The target was a RidA family protein from Alphaproteobacteria.

Target sequence: MHRKIRPAELRTNPNYSHGIEVAPGNRFLAVAGQTGQRPDGSVPDGIAAQADLAWANVLTVLRETGMGPEHIVHYTSYIVSGVDTGPYDEARLRHLGAARPASTKIIVAGLARPELLCEVQAFAAAPVGTEEPVV

Starting nanobody, numbered sequentially along the chain: EVQLVESGGGLVQAGGSLRLFCAASGFLLDYFDVAWLRQAPGKRREWVALISIEGSALYADSVKDRFTISRDNAKNTVSLQMNSLKPEDTAIYFCARAVNGRANLWGQGTQVTVSS

A model of the two together, with the target as the first chain:
């Protein structure tokens, strides 16, 4: 997998890596910012439901290219000012599982629609030509 | 670590049943199709069954009506119920995480031996 960069000179944080190094021979995926929207455009009430959907949407985009959370290189979390970040953090860690990509977390004044409470953008990479047919 | 671990293999008499489990750790199975494949000694690995993220199942002709694949996302597992086992079902059984019919993660396998 990608090399996790955790210099001894920097503060240790179990929730992310300071960097993720991607070697040559990987295909790259940019994941557009995902919010807590359902396919019909409706948005559930509250940060817990929205964070769960936003991360579900990120994983759905990864899935379309044969990737999982272990292929995420970097993600940025945008959380609207005044929102309780605890439920967001719980949803993020659940969807990431064991993956610890590089990470940025930002508190913002608002998102494109006023009912949106969080947004996640991500970049991922996976080796070319390592998948095998199963059927 | 991201991995799949198979269990439930063993020795069984012909006509018997076994239930195999595939447990995912380090990621959620909710977002992936899961396939079972098997490899008998000296033979190529062959597809057995696949279950989609929506729960739709597909089976190889050789196991259809005898094997049932199911998923339990709450437990992060997929299982393979194998009934009416035959000696030709003897193999190492592997589960694989898949998208669009292609695997990107494999378990180490579990041995199933069917004696006559």
């Amino acid at each position: 997998m990608h090399r996790k960069i955790r210099p001894a000179e920097l503060r240790t944080n179990p929730n992310y890596s300071h960097g993720i190094e991607v070697a040559p021979g990987n295909r790259f995926l940019a994941v557009a910012g995902q919010t807590g929207q359902r396919p019909d455009g409706s948005v559930p009430d509250g940060i817990a439901a929205q964070a769960d959907l936003a991360w579900a949407n990120v994983l759905t985009v990864l899935r379309e290219t044969g990737m999982g959370p272990e292929h995420i290189v970097h993600y940025t979390s945008y959380i609207v000012s005044g929102v309780d970040t605890g439920p967001y953090d719980e949803a993020r860690l659940r969807h990431l599982g064991a993956a610890r990509p590089a990470s940025t977390k930002i508190i913002v004044a608002g998102l494109a629609r006023p009912e949106l409470l969080c947004e996640v953008q991500a970049f991922a990479a996976a080796p070319v030509g390592t998948e095998e047919p199963v059927v | 670590e991201v991995q799949l671990v198979e269990s439930g293999g063993g020795l069984v008499q012909a006509g018997g049943s076994l239930r195999l489990f595939c447990a995912a750790s380090g990621f959620l199975l909710d977002y992936f199709d899961v396939a079972w494949l098997r490899q008998a000694p000296g033979k190529r690995r062959e597809w057995v069954a696949l279950i989609s993220i929506e729960g739709s199942a597909l089976y190889a002709d050789s196991v259809k009506d005898r094997f049932t694949i199911s998923r339990d996302n709450a437990k992060n597992t997929v299982s393979l119920q194998m009934n009416s086992l035959k000696p030709e079902d003897t193999a190492i059984y592997f589960c694989a995480r898949a998208v669009n019919g292609r695997a990107n993660l494999w378990g180490q396998g579990t041995q199933v031996t069917v004696s006559s």

All structures and binding outcomes here were predicted by computation, and none was measured.

There was reason to expect that F32L, in the nanobody's CDR1, made binding much weaker. F32 had rested against the target's loop residues M67 and G68, and with leucine no reliable complex emerged. The smaller, branched side chain may have been a poor substitute for a flat ring. The starting design remained the current lead.

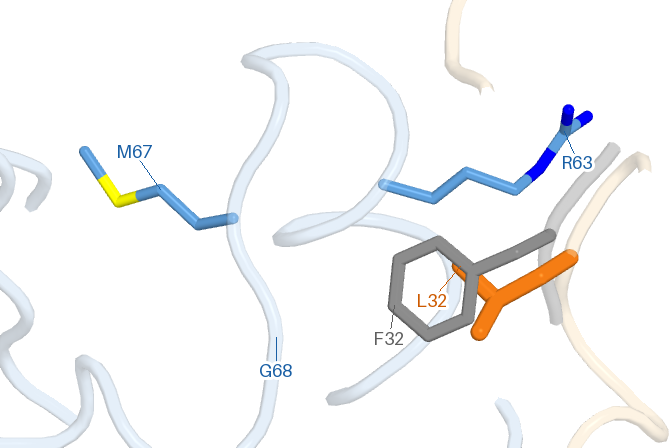
F32L beside target R63, M67 and G68, with the old side chain gray, the new one orange and target residues blue. Throughout, dashed lines are the polar contacts of just the one model drawn; only those that persist from model to model count as bonds in the text.

In this binder, L28F was predicted to reduce binding sharply. L28, also in CDR1, had packed against H95 on a target helix. The variant could not be placed with confidence, so crowding by the larger, stiffer ring was only a possible explanation.

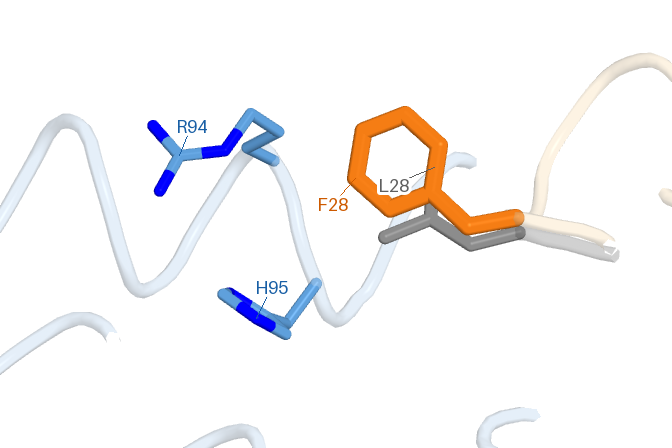
L28F near target R94 and H95.

When F32E and I53A were introduced together, the computed verdict was severe impairment, with no dependable pose. Glutamate put a charge where the ring had met target M67 and G68, while alanine shortened the CDR2 side chain that had leaned on target R63. Either could have been responsible.

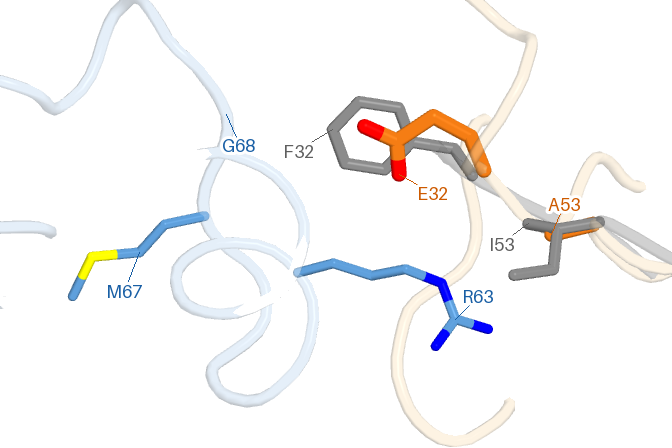
F32E and I53A, laid onto the earlier design's pose, with target R63, M67 and G68.

Predicted binding after F27N and A103G was far weaker, and the binding position became uncertain. F27 in CDR1 had covered the target's P69, a nonpolar contact ill suited to asparagine. A103 in CDR3 had formed a backbone hydrogen bond with target E132, which glycine could keep in principle, though with more flexibility. The two effects were not separated.

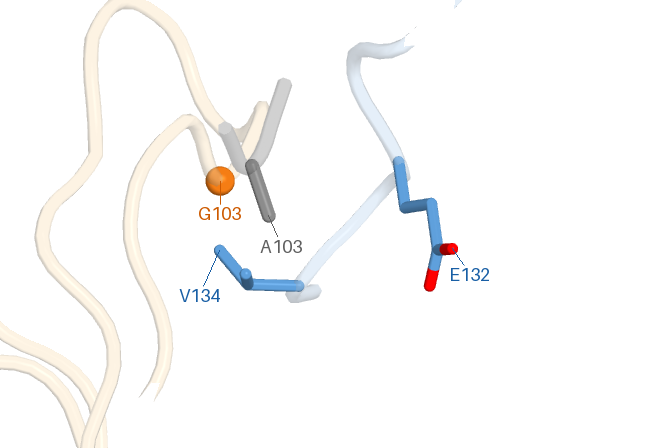
A103G near target E132 and V134.

The modelled effect of D33S was a decrease in binding. The CDR1 aspartate had formed a salt bridge with the target's R63, whereas serine made no lasting contact. Losing that charge pairing was the likely cost.

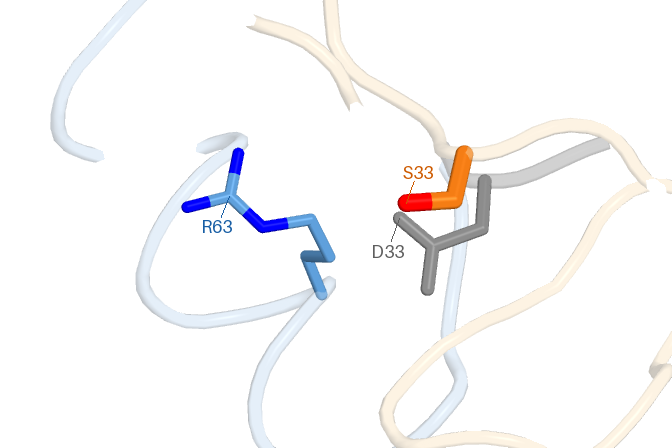
D33S beside target R63.

G26F combined with F32Y was expected to make binding much weaker, and yielded no trustworthy pose. G26 in CDR1 had hydrogen-bonded, backbone to backbone, with target A98, and a bulky residue might have hindered that close approach. However, the ring against target M67 and G68 had changed too.

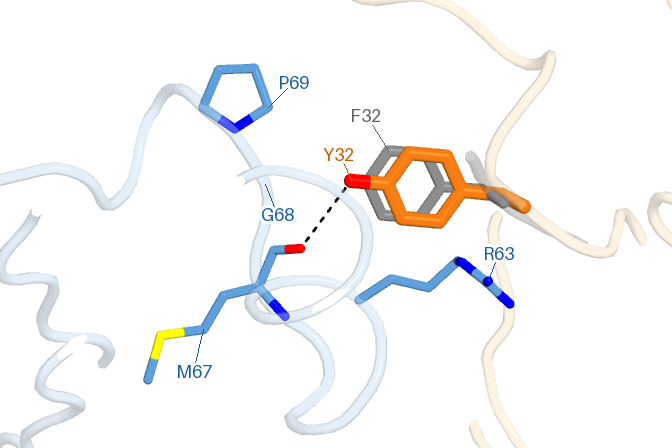
F32Y in the double variant, with target R63, M67, G68 and P69.

On its own, F32Y reduced predicted binding. Tyrosine packed against target R63 and hydrogen-bonded to the backbone of M67, replacing the earlier packing on M67 and G68. The new bond apparently did not repay the cost of accommodating a hydroxyl. Since this loss was milder than that of the pair, G26F had probably done harm of its own.

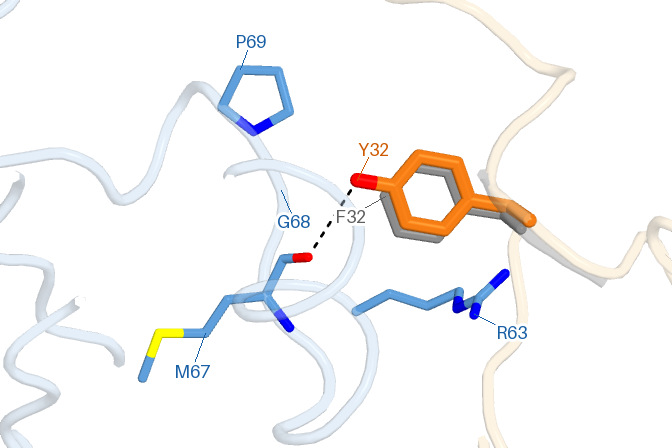
F32Y alone, with target R63, M67, G68 and P69.

With F32Y and I53Q introduced together, the predicted verdict was impairment. Y32 made the same contacts as before, while Q53 kept isoleucine's packing on target R63 and added a hydrogen bond to it. That extra polar contact did not rescue the tyrosine variant, and the starting design was still the current lead.

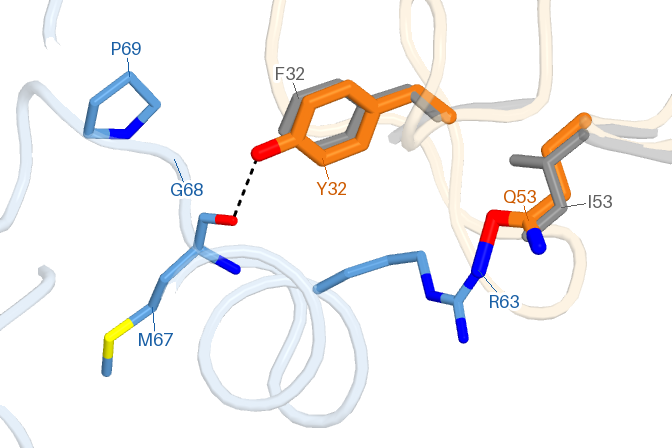
F32Y and I53Q, with target R63, M67, G68 and P69.

Computed binding after G101W was stronger. This CDR3 glycine had held the target's V134 through a backbone hydrogen bond alone. Tryptophan preserved the bond and also packed against V134 and V135, at the end of the target chain. Covering these nonpolar valines with a broad ring plausibly explained the gain, and the variant became the current lead.

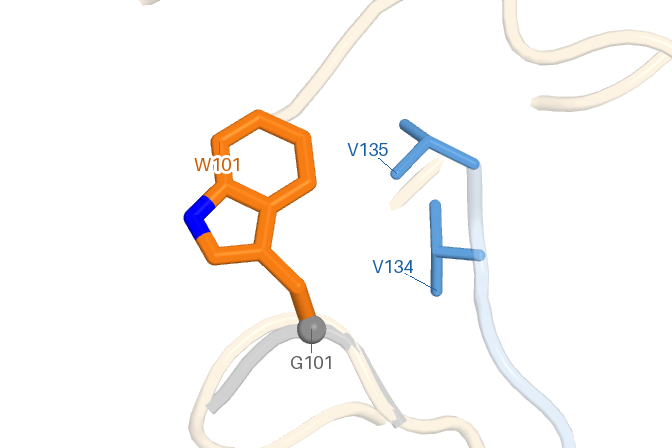
G101W beside target V134 and V135.

The predicted change for V99Y, also in CDR3, was an increase in binding. Valine had touched target R63 and G66, whereas tyrosine lay against the helical residues R63 and E64, perhaps exploiting the nonpolar stems of their side chains. Other binder residues adjusted: F32 left target M67 and packed on R63, and N104 exchanged its hydrogen bond to target G66 for packing. The current lead now carried G101W and V99Y.

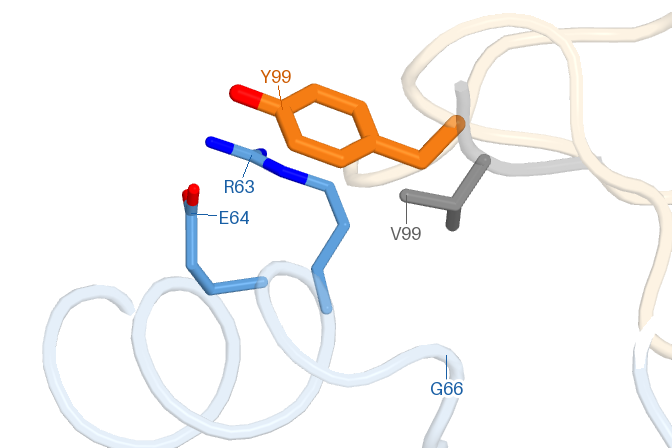
V99Y with target R63, E64 and G66.

There was reason to expect far weaker binding from Y99E, which gave no convincing complex. Glutamate might have paired with target R63, but it removed the ring and brought a negative charge near target E64. Both valine and tyrosine had been accommodated, suggesting that this spot favored uncharged packing.

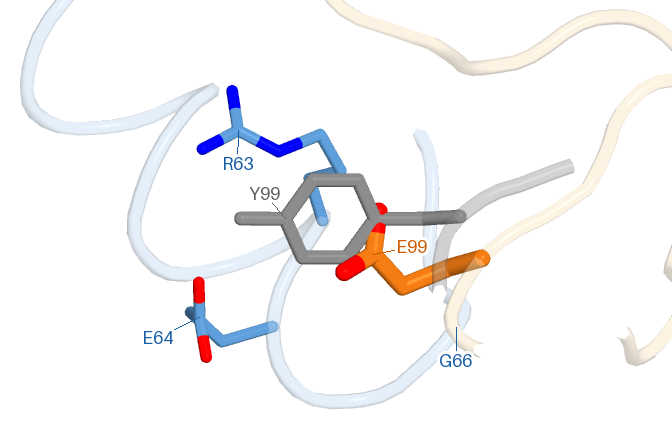
Y99E with target R63, E64 and G66.

In this binder, R102H lowered modelled binding. The CDR3 arginine had packed against target E131 and formed a salt bridge with it, while the shorter, mostly neutral histidine touched E132 and P133 instead. Binder W47 also lost contact with target V134, and N104 reverted to hydrogen bonding with target G66. This acidic stretch seemed to prefer a long, positive side chain.

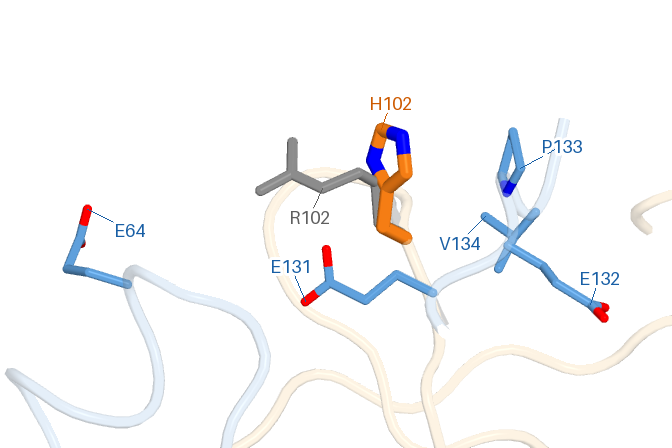
R102H with target E131, E132, P133 and V134.

When A35S was introduced, the computed verdict was essentially no change. The CDR1 alanine had packed against target V134, which serine only grazed. That small contact apparently mattered little, and the current lead kept its alanine.

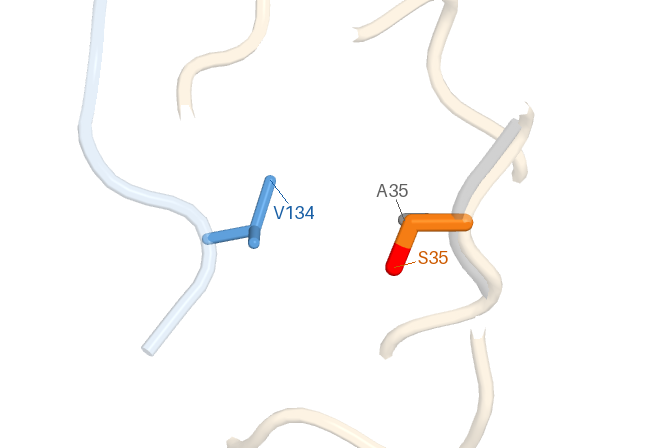
A35S beside target V134.

Predicted binding after R97N was much weaker. R97 in CDR3 had formed a salt bridge with the target's E70, and asparagine had neither its charge nor its reach. No credible pose remained, consistent with this pairing helping to anchor the nanobody.

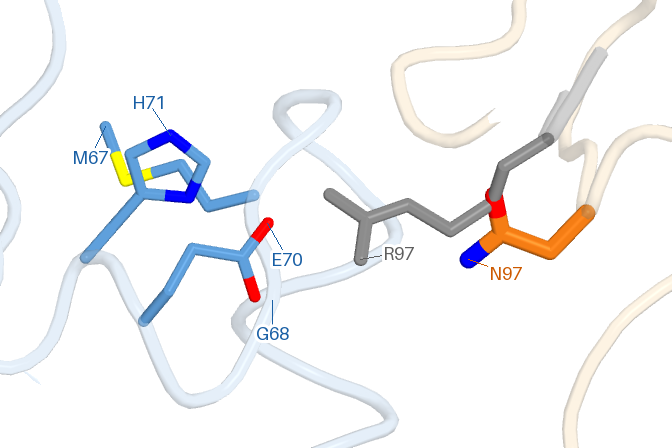
R97N with target M67, G68, E70 and H71.

For W101T together with N104M, the expected effect was a decrease in binding. Threonine kept the backbone bond to target V134 and the contact with V135, but no longer packed on V134. Methionine, also in CDR3, retained target G66 and reached E131, while binder F32 and W106 picked up target G68 and V134, respectively. Losing the large ring may have outweighed these additions, though neither substitution was tested alone.

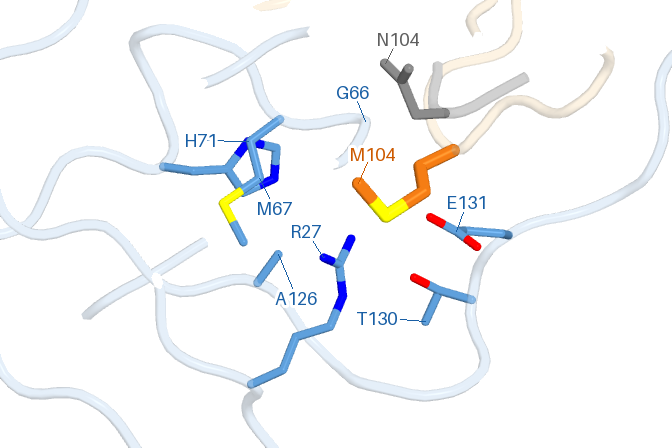
N104M with target G66, M67, T130 and E131.

Y31L with R102Y was expected to make binding weaker. Y31 in CDR1 had packed on the target's helical residues A56, L59 and H95, with a hydrogen bond to H95 and another from its backbone to R63. Leucine kept the rest but lost H95, as did binder L28. Y102 spread over target E131, E132 and P133 without arginine's salt bridge. Either loss could have accounted for the result.

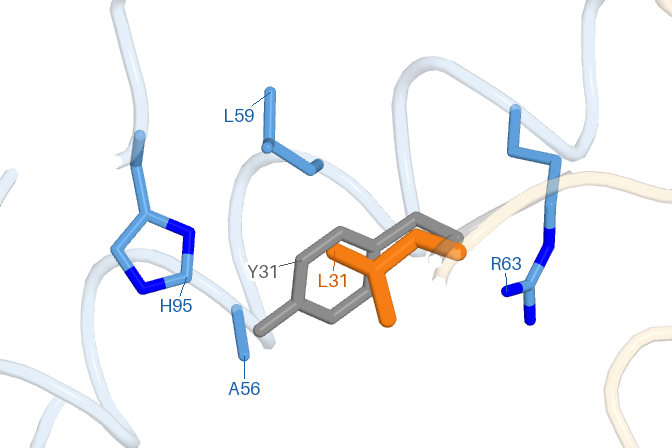
Y31L with target A56, L59, R63 and H95.

Together, Y31Q and A35V reduced predicted binding. Glutamine retained target L59 and the backbone bond to R63 but gave up A56 and H95, suggesting a poor match for this largely nonpolar patch. Despite its extra bulk, V35 scarcely met target V134, and binder W47 lost its contact there. The blame could not be assigned to one substitution.

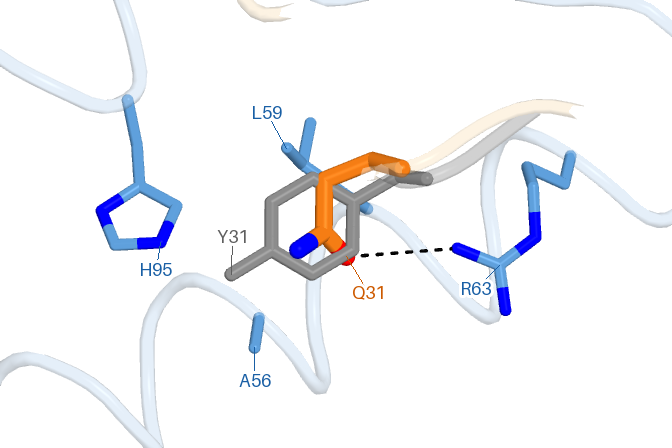
Y31Q with target A56, L59, R63 and H95.

When D30G and Y31F were introduced, the computed verdict was improvement. Phenylalanine preserved the packing on target A56, L59 and H95 and the backbone bond to R63, giving up only the hydrogen bond to H95. The ring therefore seemed to matter more than the hydroxyl. Position 30 in CDR1 had no persistent target contact as either residue, so the contacts did not explain the gain, and neither substitution could be credited alone. Both joined the current lead.

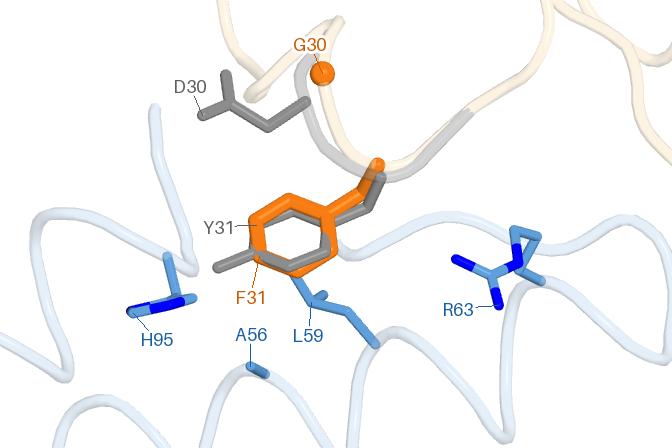
Y31F and D30G, with target A56, L59, R63 and H95.

That variant was the best overall. It carried D30G, Y31F, V99Y and G101W, had a confidently modelled interface, and was predicted to bind far better than the starting nanobody.

Final sequence: EVQLVESGGGLVQAGGSLRLFCAASGFLLGFFDVAWLRQAPGKRREWVALISIEGSALYADSVKDRFTISRDNAKNTVSLQMNSLKPEDTAIYFCARAYNWRANLWGQGTQVTVSS

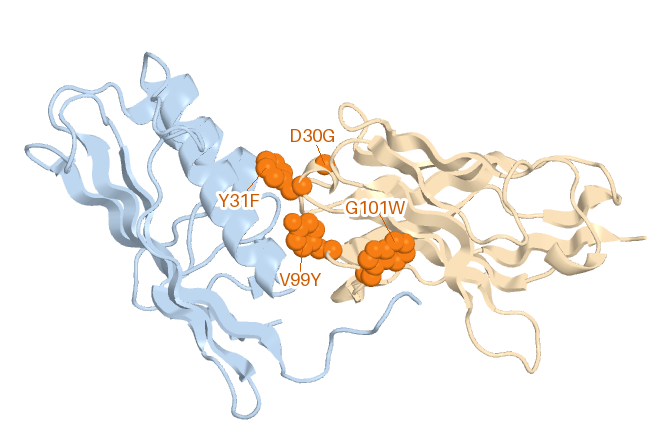
The final complex, with the target pale blue, the binder pale orange and the side chains that differ from the start as orange spheres.

For this target, the predictions favored aromatic side chains at several binder positions: phenylalanine at 31 against target A56, L59 and H95, phenylalanine at 32 and tyrosine at 99 around target R63, and tryptophan at 101 over target V134 and V135. They also favored keeping binder R97 and R102 opposite target E70 and E131. Binder D33 was preferred to serine in the starting design, although its salt bridge was absent from the final model.

The final interface also relied on backbone hydrogen bonds from binder positions 26, 31, 101 and 103, and on binder F27 and L28 against target P69 and H95. The framework contributed too, with binder L37 and W47 meeting target V134, and R45 and E1 pairing with target E132 and K4.

The predictions argued against added bulk at binder position 28 and probably 26, leucine or tyrosine at 32, a negative charge at 99, and loss of either CDR3 arginine. Less directly, they disfavored giving up the rings at 27, 31 and 101. Extra hydrogen bonds did not guarantee better predicted binding, and the favored designs covered nonpolar surface while keeping the arginine salt bridges intact.